# Side-chain substitutions in a minibinder against a rubrerythrin domain

The starting design was a helical minibinder of 86 residues, modelled against a bacterial rubrerythrin diiron-binding domain-containing protein. Computation, not experiment, underlies every structure and every effect on binding reported here.

Target sequence: METFDVRQIVTLATKIEENGYRFYTYMAERLDNDAVKKLFAFLADEERNHRRTFEGMLAKLRDRKPVETLPTEYFEYLQTYTDSSIFQQEMSTQEMEQFADVPAALKYSIDREADSILYYHEIKNFLPDSEHRIIDTIIEEERRHYVKLSELAKTMTTS

Starting binder: MLFFERAYERYRRFLRNGSEEELRAFYRRLLRYGERNGDPALLRFLRRARRSGAPPRYFLSPVFFFFVRNNYRDPRELEEFLALFR

In silico complex, binder last:
């Protein structure tokens, strides 16, 4: 059985957060709605903080040997999931422009937050117990992001 | 906790606690579900993962994400998925 490197799944988490940062930053500058711009600027800062947290976690994992091995097929599953997820792909400016209206940007953002929450629940199963509190904190923050985005989206459809 | 998080937690608990017999019965129900609903991507995944020789709890783990990706955040559809494993 091949050794599965848990650092690869944390590396994917840093990419997820970086891609979110790029998207929120772009939309905060691009959209004309003041409330959405403020929320997206806040979310961009949060994504940057989460990326730094995962980078710190990755550095700690580099200094310790993995205790657990998993089949290579499980890592391929995670790659397949993240490859087909909207949050994993590094979008060009042209691709982000497809979402450059408030309803589209909010829908995409809500889907990103949900996908991130589920991914972080999944990777928690493979992280040392010492990292679980950190992951739970990030999940809770992403949950609040999901709620804030969802509430704002409802306001846009009922105005 | 959001409803899709609760569904995910119930699924993980089933995978963790289920006997080999229960997990294989679930696999068969998934195959029938995928055939009934015309989901060739799910079917290809299930058959390939089975042939890998991985333990059932590992090769069934990703199925939740296939279902969520095909139909996001609909409580009715998540309830349908939950019914496949009790």
């Amino acid at each position: 059985m091949e050794t599965f490197d848990v650092r690869q799944i944390v590396t994917l988490a840093t990419k997820i957060e970086e891609n979110g940062y790029r998207f929120y930053t772009y939309m905060a500058e691009r959209l004309d709605n003041d409330a959405v711009k403020k929320l997206f600027a806040f979310l961009a800062d949060e994504e940057r903080n989460h990326r730094r947290t995962f980078e710190g976690m990755l550095a700690k994992l580099r200094d310790r040997k993995p205790v657990e091995t998993l089949p290579t097929e499980y890592f391929e599953y995670l790659q397949t999931y993240t490859d087909s997820s909207i949050f994993q792909q590094e979008m060009s400016t042209q691709e982000m422009e497809q979402f450059a209206d408030v309803p589209a940007a909010l829908k995409y953002s809500i889907d990103r937050e949900a996908d991130s929450i589920l991914y972080y629940h999944e990777i928690k199963n493979f992280l040392p117990d010492s990292e679980h509190r950190i992951i739970d904190t990030i999940i809770e923050e992403e949950r609040r992001h999901y709620v804030k985005l969802s509430e704002l989206a409802k306001t846009m459809t009922t105005s | 906790m959001l409803f899709f998080e609760r569904a995910y937690e119930r699924y993980r608990r089933f995978l963790r606690n289920g006997s080999e017999e229960e997990l294989r019965a679930f696999y068969r129900r998934l195959l029938r579900y995928g055939e009934r609903n015309g989901d060739p991507a799910l079917l290809r995944f299930l058959r390939r993962a089975r042939r890998s020789g991985a333990p059932p709890r590992y090769f069934l783990s990703p199925v939740f994400f296939f279902f969520v990706r095909n139909n996001y955040r609909d409580p009715r559809e998540l309830e349908e998925f939950l019914a496949l494993f009790r």

The binder's first helix lay along the target's I117, L118 and H121, with its F4 also reaching target A114 and Y146, and its E5 and R12 forming salt bridges to target R143 and E122. Helix 5 crossed the target's Y77, Y81 and L118, while binder A54 and Y58 rested on the target loop at L70 and P71. Each design was made from, and compared with, the best one so far, termed the incumbent.

## 1. E5A, F64Y and R69N

Predicted binding went down sharply with E5A, F64Y and R69N. No reliable pose emerged, and the starting design remained the incumbent. The substitutions removed the carboxylate paired with target R143, added a hydroxyl to a ring lying on target L118, and shortened the side chain that reached target Y81 and S84. Their effects could not be separated.

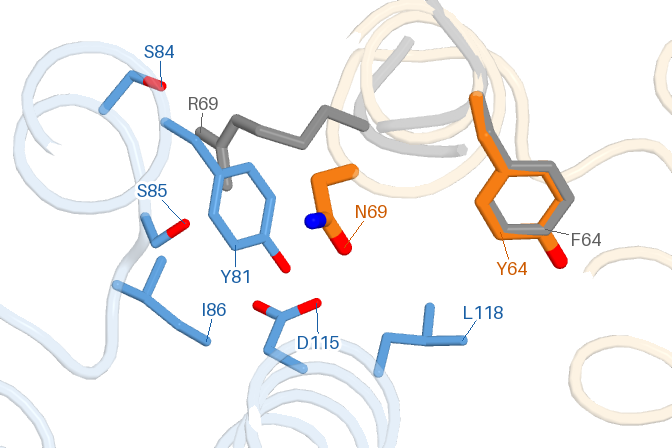
R69N and F64Y laid onto the earlier pose near target Y81, S84 and L118, with old side chains gray, new ones orange and target residues blue. Each close-up shows one of several predicted models, with close polar atoms joined by dashes; the text follows the consensus of the predictions, so the two can differ.

## 2. E9F

With E9F in place, predicted binding rose. The glutamate in helix 1 had made no lasting contact, whereas the phenylalanine packed against target H121. An aromatic ring can cover a histidine's flat face, and this added packing probably explained the gain. E9F was carried forward.

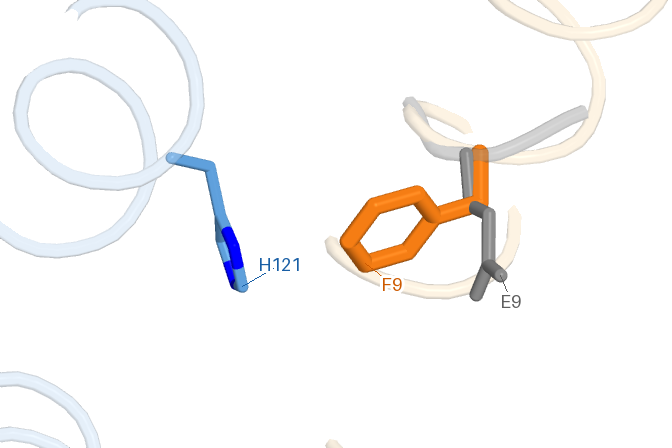
E9F beside target H121.

## 3. A54L, F65M and F66I

When A54L, F65M and F66I were introduced, modelled binding improved greatly, and this design became the incumbent. The pose shifted. In the binder's loop, A54 had touched target P71; leucine instead lay against target E73, Y74 and Y77. In helix 5, position 65 gave up broad packing and only grazed target L118, while position 66 left target Y77 for F87, D115, L118 and Y119.

Binder R12 also gained a hydrogen bond to target N125, and binder F45 settled on target Y81. Both new aliphatic anchors, L54 and I66, met largely hydrophobic surfaces, a plausible source of the gain, although this design alone could not divide the credit.

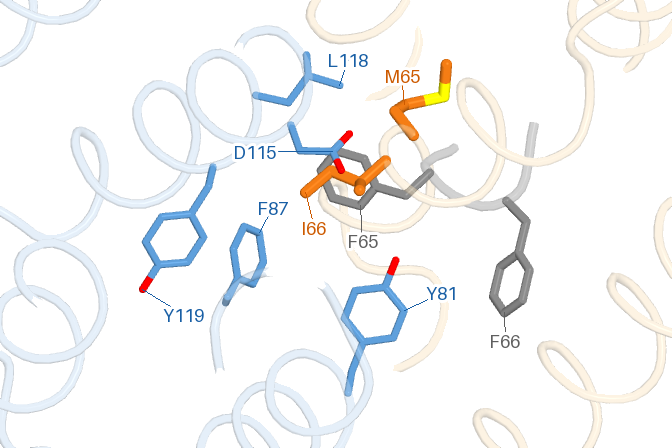
F66I and F65M near target Y81, F87, L118 and Y119, with the old binder laid onto the new pose.

## 4. F9L, M65L and I66M

With F9L, M65L and I66M, the target was predicted to be engaged far worse than by the incumbent. L9 scarcely reached target H121. In a shifted pose, L65 packed on target Y81, L118 and E122, but M66 held no stable contact. Packing at position 65 apparently could not offset the combined losses.

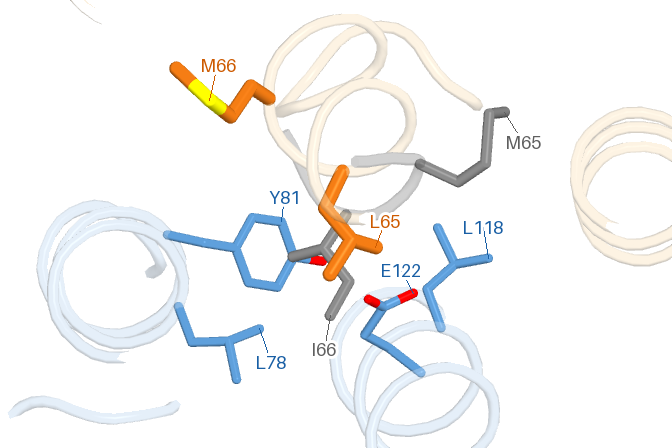
I66M and M65L near target Y81, L118 and E122, with the old binder laid onto the new pose.

## 5. F4I, L54A and P62F

Expected binding dropped steeply with F4I, L54A and P62F. Of the target patch that F4 had covered, isoleucine retained only A114, and A54 lost target Y74. As the binder moved, position 62 left target E122 for Y74, Y77, L78 and Y81. This seemingly well-matched aromatic packing did not rescue the combination.

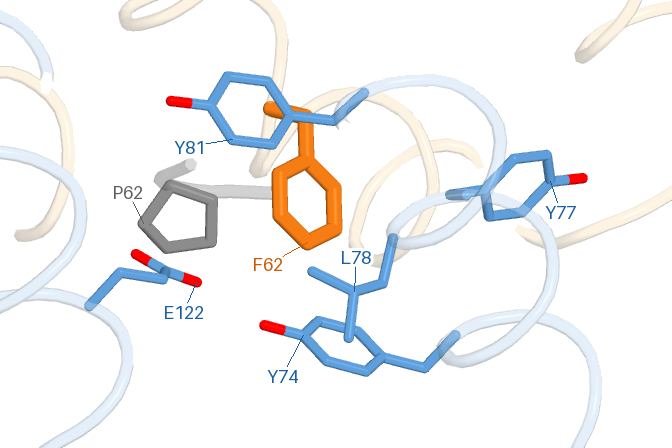
P62F among target Y74, Y77, L78 and Y81, with the old binder laid onto the new pose.

## 6. P62I

With P62I alone, predicted binding fell. The proline in helix 5 had touched target E122; isoleucine packed on target Y74, Y77 and L78. The pose shifted, breaking the hydrogen bonds from binder R12 to target N125 and from the binder's F59 backbone to target Y77. As with phenylalanine, a larger hydrophobic residue here seemed to gain local packing by displacing the binder.

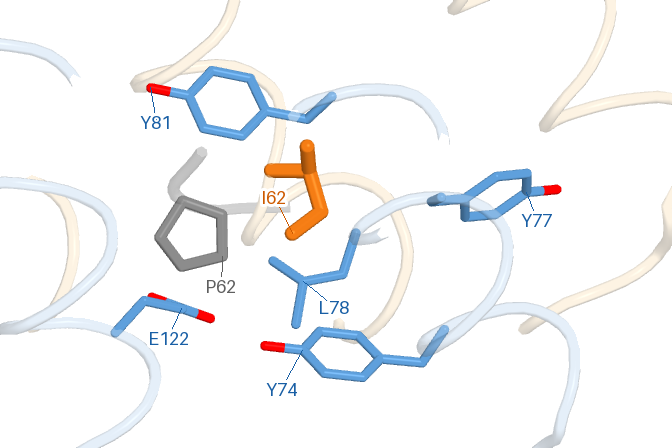
P62I near target Y74, Y77, L78 and E122.

## 7. F59T

Introducing F59T weakened modelled binding greatly. F59, in helix 4, had hydrogen-bonded to target Y77 through its backbone, but threonine made no persistent contact, and binder F45 and A49 slipped off target Y81 and Y77. Since threonine has the same backbone groups, the ring may have acted indirectly, holding this part of the binder in shape.

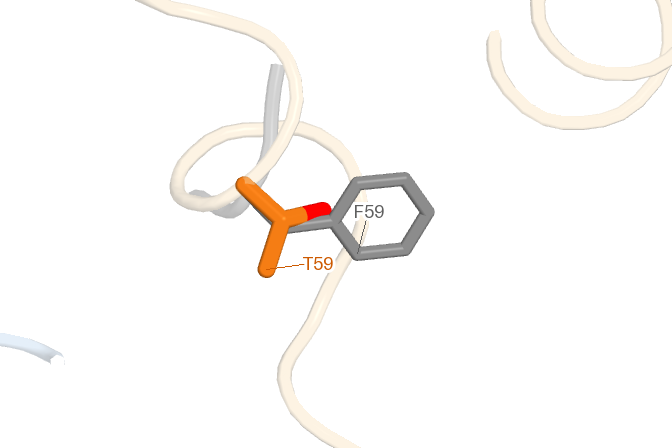
F59T, with the old binder laid onto the new pose and no target residue close enough to draw.

## 8. L54K

With L54K, the target was engaged far less well in the model than by the incumbent. Lysine kept the leucine's contact with target E73 but lost Y74 and Y77, and the pose changed. No salt bridge appeared despite the neighbouring glutamate, suggesting that this site rewarded hydrophobic packing on the tyrosines more than complementary charge.

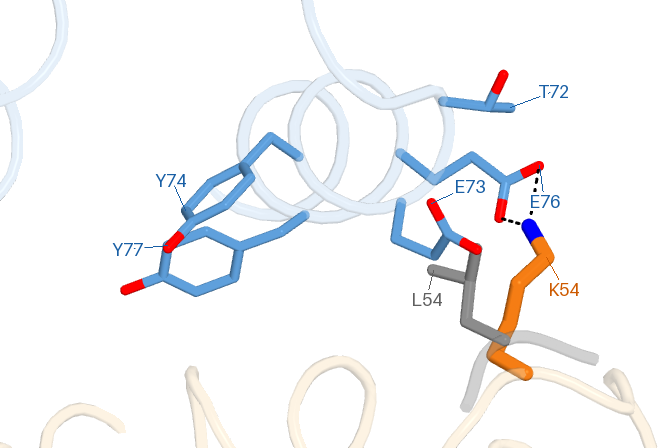
L54K near target E73, Y74, E76 and Y77.

## 9. S61M, M65F and R69T

Predicted binding went down markedly with S61M, M65F and R69T. M61 still touched target Y74 but lacked the serine's hydrogen bond to it. T69 was too short and uncharged to reproduce the arginine's salt bridges to target D111 and D115. F65 packed on target Y81, L118 and E122 in a shifted pose, which apparently did not compensate for these polar losses.

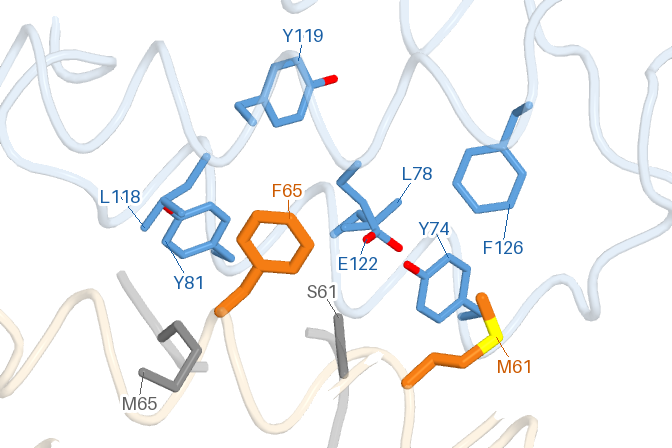
S61M and M65F near target Y74, Y81, L118 and E122.

## 10. I66F

With I66F in place, computed binding fell a long way. Isoleucine had nestled among target F87, D115, L118 and Y119, whereas the restored phenylalanine merely brushed target Y81. The hydrogen bonds from binder R12 and F59 were also lost. This isolated reversal showed that I66 mattered to the incumbent, probably because its compact, branched shape fitted where a broad ring did not.

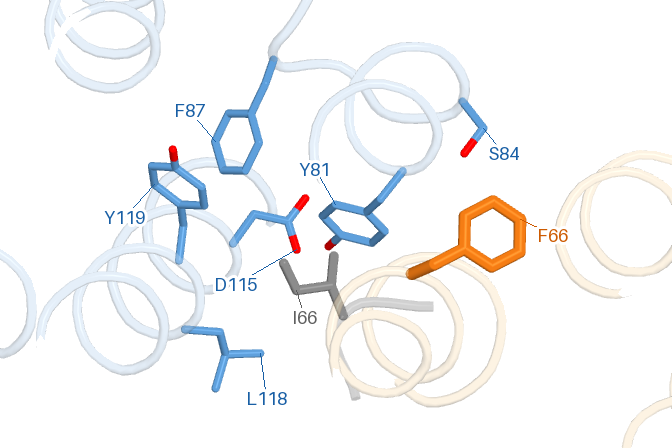
I66F near target Y81, F87, D115, L118 and Y119.

## 11. Y8V

Once Y8V was introduced, predicted binding weakened severely. The helix 1 tyrosine had packed on target L118, H121 and E122 and hydrogen-bonded to both the side chain and backbone of E122. Valine reached only L118. The position appeared to need a long aromatic side chain with a polar tip, and valine supplied neither feature.

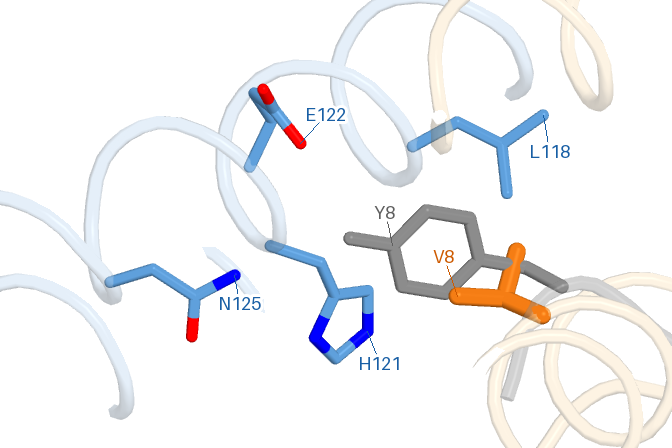
Y8V near target L118, H121, E122 and N125.

## 12. F4L

With F4L, the target was expected to be engaged much worse than by the incumbent. Leucine kept target A114 and L118 but lost I117 and Y146, and the binder shifted. Isoleucine had likewise fallen short of those residues in design 5, so hydrophobicity alone seemed insufficient without the reach of the phenyl ring.

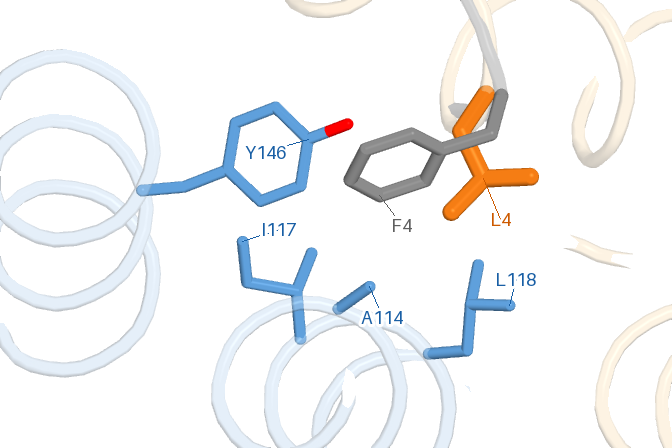
F4L against target A114, I117, L118 and Y146.

## 13. R12K, S61K and R69K

Modelled binding went down with R12K, S61K and R69K. In an altered pose, K12 exchanged the hydrogen bond to target N125 for a salt bridge with E122, K61 touched target Y74 without hydrogen bonding, and K69 left the target's aspartates for S84. Lysine preserves arginine's charge but not its planar array of hydrogen-bond donors, which may have contributed.

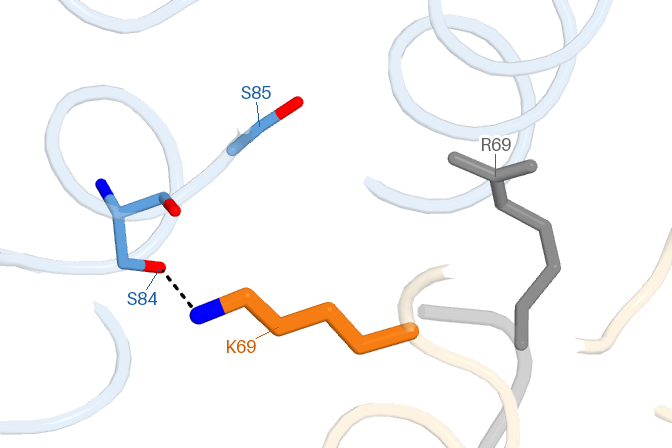
R69K near target S84 and S85, with the old binder laid onto the new pose.

## 14. F4Y, R48K and M65K

With F4Y, R48K and M65K in place, predicted binding fell sharply. Y4 hydrogen-bonded to the backbone of target A114 but lost I117 and Y146, perhaps because its hydroxyl repositioned the ring. K65 touched target Y81 and formed a salt bridge with D115, while binder position 48 had no regular contact before or after. The pose shifted, and the new polar interactions did not redeem the combination.

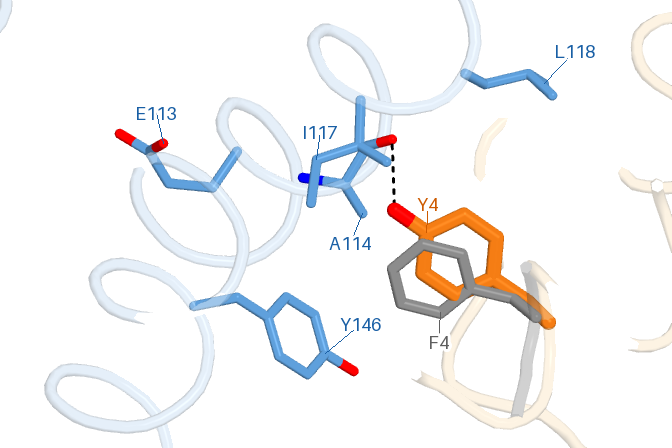
F4Y near target A114, I117, L118 and Y146.

## 15. E5L, Y8Q and L54F

When E5L, Y8Q and L54F were introduced, expected binding weakened greatly. The complex could not be placed with confidence, so the new contacts were unknown. The binder had given up its carboxylate for target H121 and R143, its ring beside target E122, and its leucine against target Y74 and Y77. Any of these could have contributed.

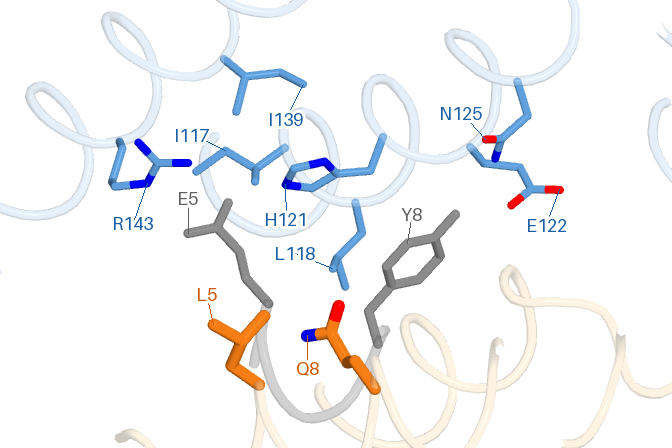
E5L and Y8Q laid onto the earlier pose near target H121, E122 and R143.

## 16. L54M, Y58R and I66F

With L54M, Y58R and I66F, the target was predicted to be engaged far more poorly than by the incumbent. M54 moved to target P71, which R58 only skimmed, having lost the tyrosine's packing on target Y74. F66 left the F87 patch for target Y77. These contacts recalled the earlier pose, and since I66F was costly alone, the other substitutions could not be judged.

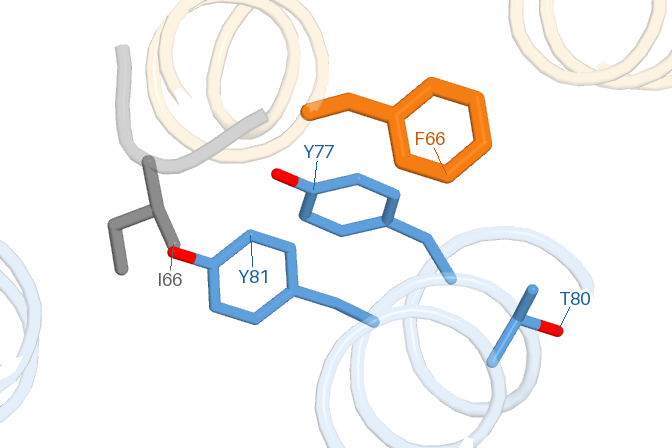
I66F near target Y77, T80 and Y81, with the old binder laid onto the new pose.

## 17. L54A, I66F and A83S

Computed binding went down steeply with L54A, I66F and A83S. In the shifted complex, A54 hardly met target E73 and F66 found no consistent partner. Position 83, in helix 6, lacked stable target contact as either residue. Removal of both aliphatic anchors was the likeliest explanation.

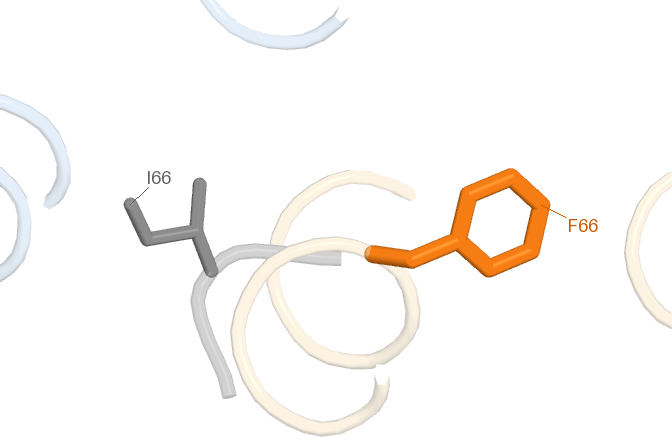
I66F, with the old binder laid onto the new pose and no target residue close enough to draw.

## 18. L54I, S61G and R73I

With L54I, S61G and R73I in place, predicted binding fell substantially. The binder moved, and I54, which branches closer to the backbone than leucine, lay on target E76 instead of the tyrosines. G61 had no hydroxyl for target Y74. I73 touched target A114, shedding the arginine's unfavourable proximity to target K107 but also its salt bridge with D111. No single cause could be isolated.

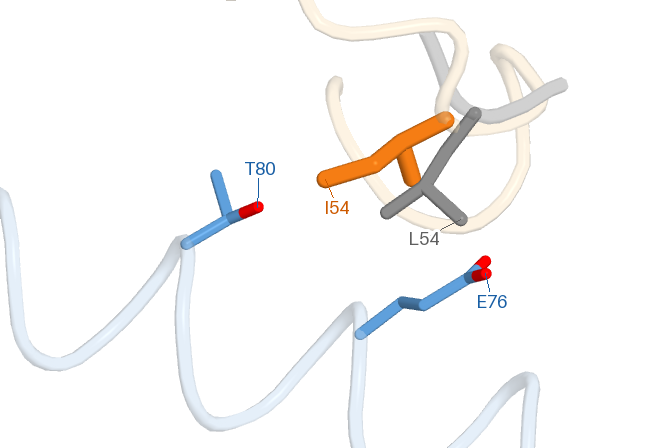
L54I near target E76 and T80, with the old binder laid onto the new pose.

## The best design and the target's preferences

Design 3 was the best overall, carrying E9F, A54L, F65M and F66I. Its interface was modelled confidently, and its predicted binding far exceeded that of the starting design.

Final binder: MLFFERAYFRYRRFLRNGSEEELRAFYRRLLRYGERNGDPALLRFLRRARRSGLPPRYFLSPVFMIFVRNNYRDPRELEEFLALFR

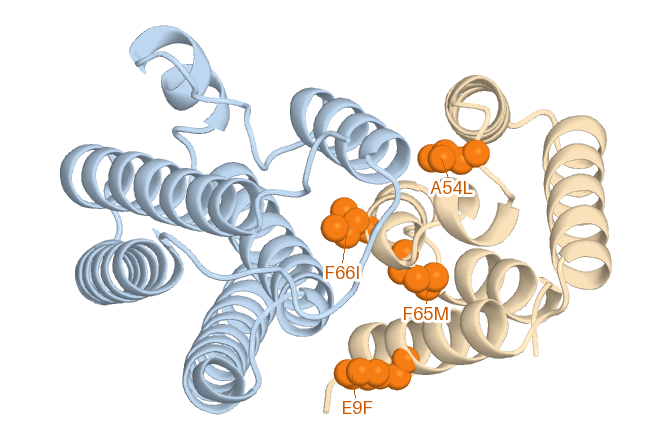
The final complex, with the target pale blue, the binder pale orange and side chains that differ from the start as orange spheres.

On helix 1, the predictions favoured aromatic residues: F4 spanning the target from A114 to Y146, Y8 packing and hydrogen bonding at target E122, and F9 covering target H121. Elsewhere they favoured leucine at binder position 54 against target Y74 and Y77, isoleucine at 66 against target F87, L118 and Y119, and retention of F59 and P62, probably to preserve the pose. The polar pairs of binder E5 with target R143, R12 with N125, S61 with Y74, and R69 with D111 and D115 also appeared worth keeping, although these positions were only substituted in combination.

The predictions argued against smaller aliphatic residues at binder positions 4 and 8, lysine at 54, extra bulk at 62 and phenylalanine at 66. New contacts at 62 or 65 repeatedly came with a displaced binder and weaker modelled binding. What the predictions favoured was side chains that fitted their own patch while leaving the other anchors seated.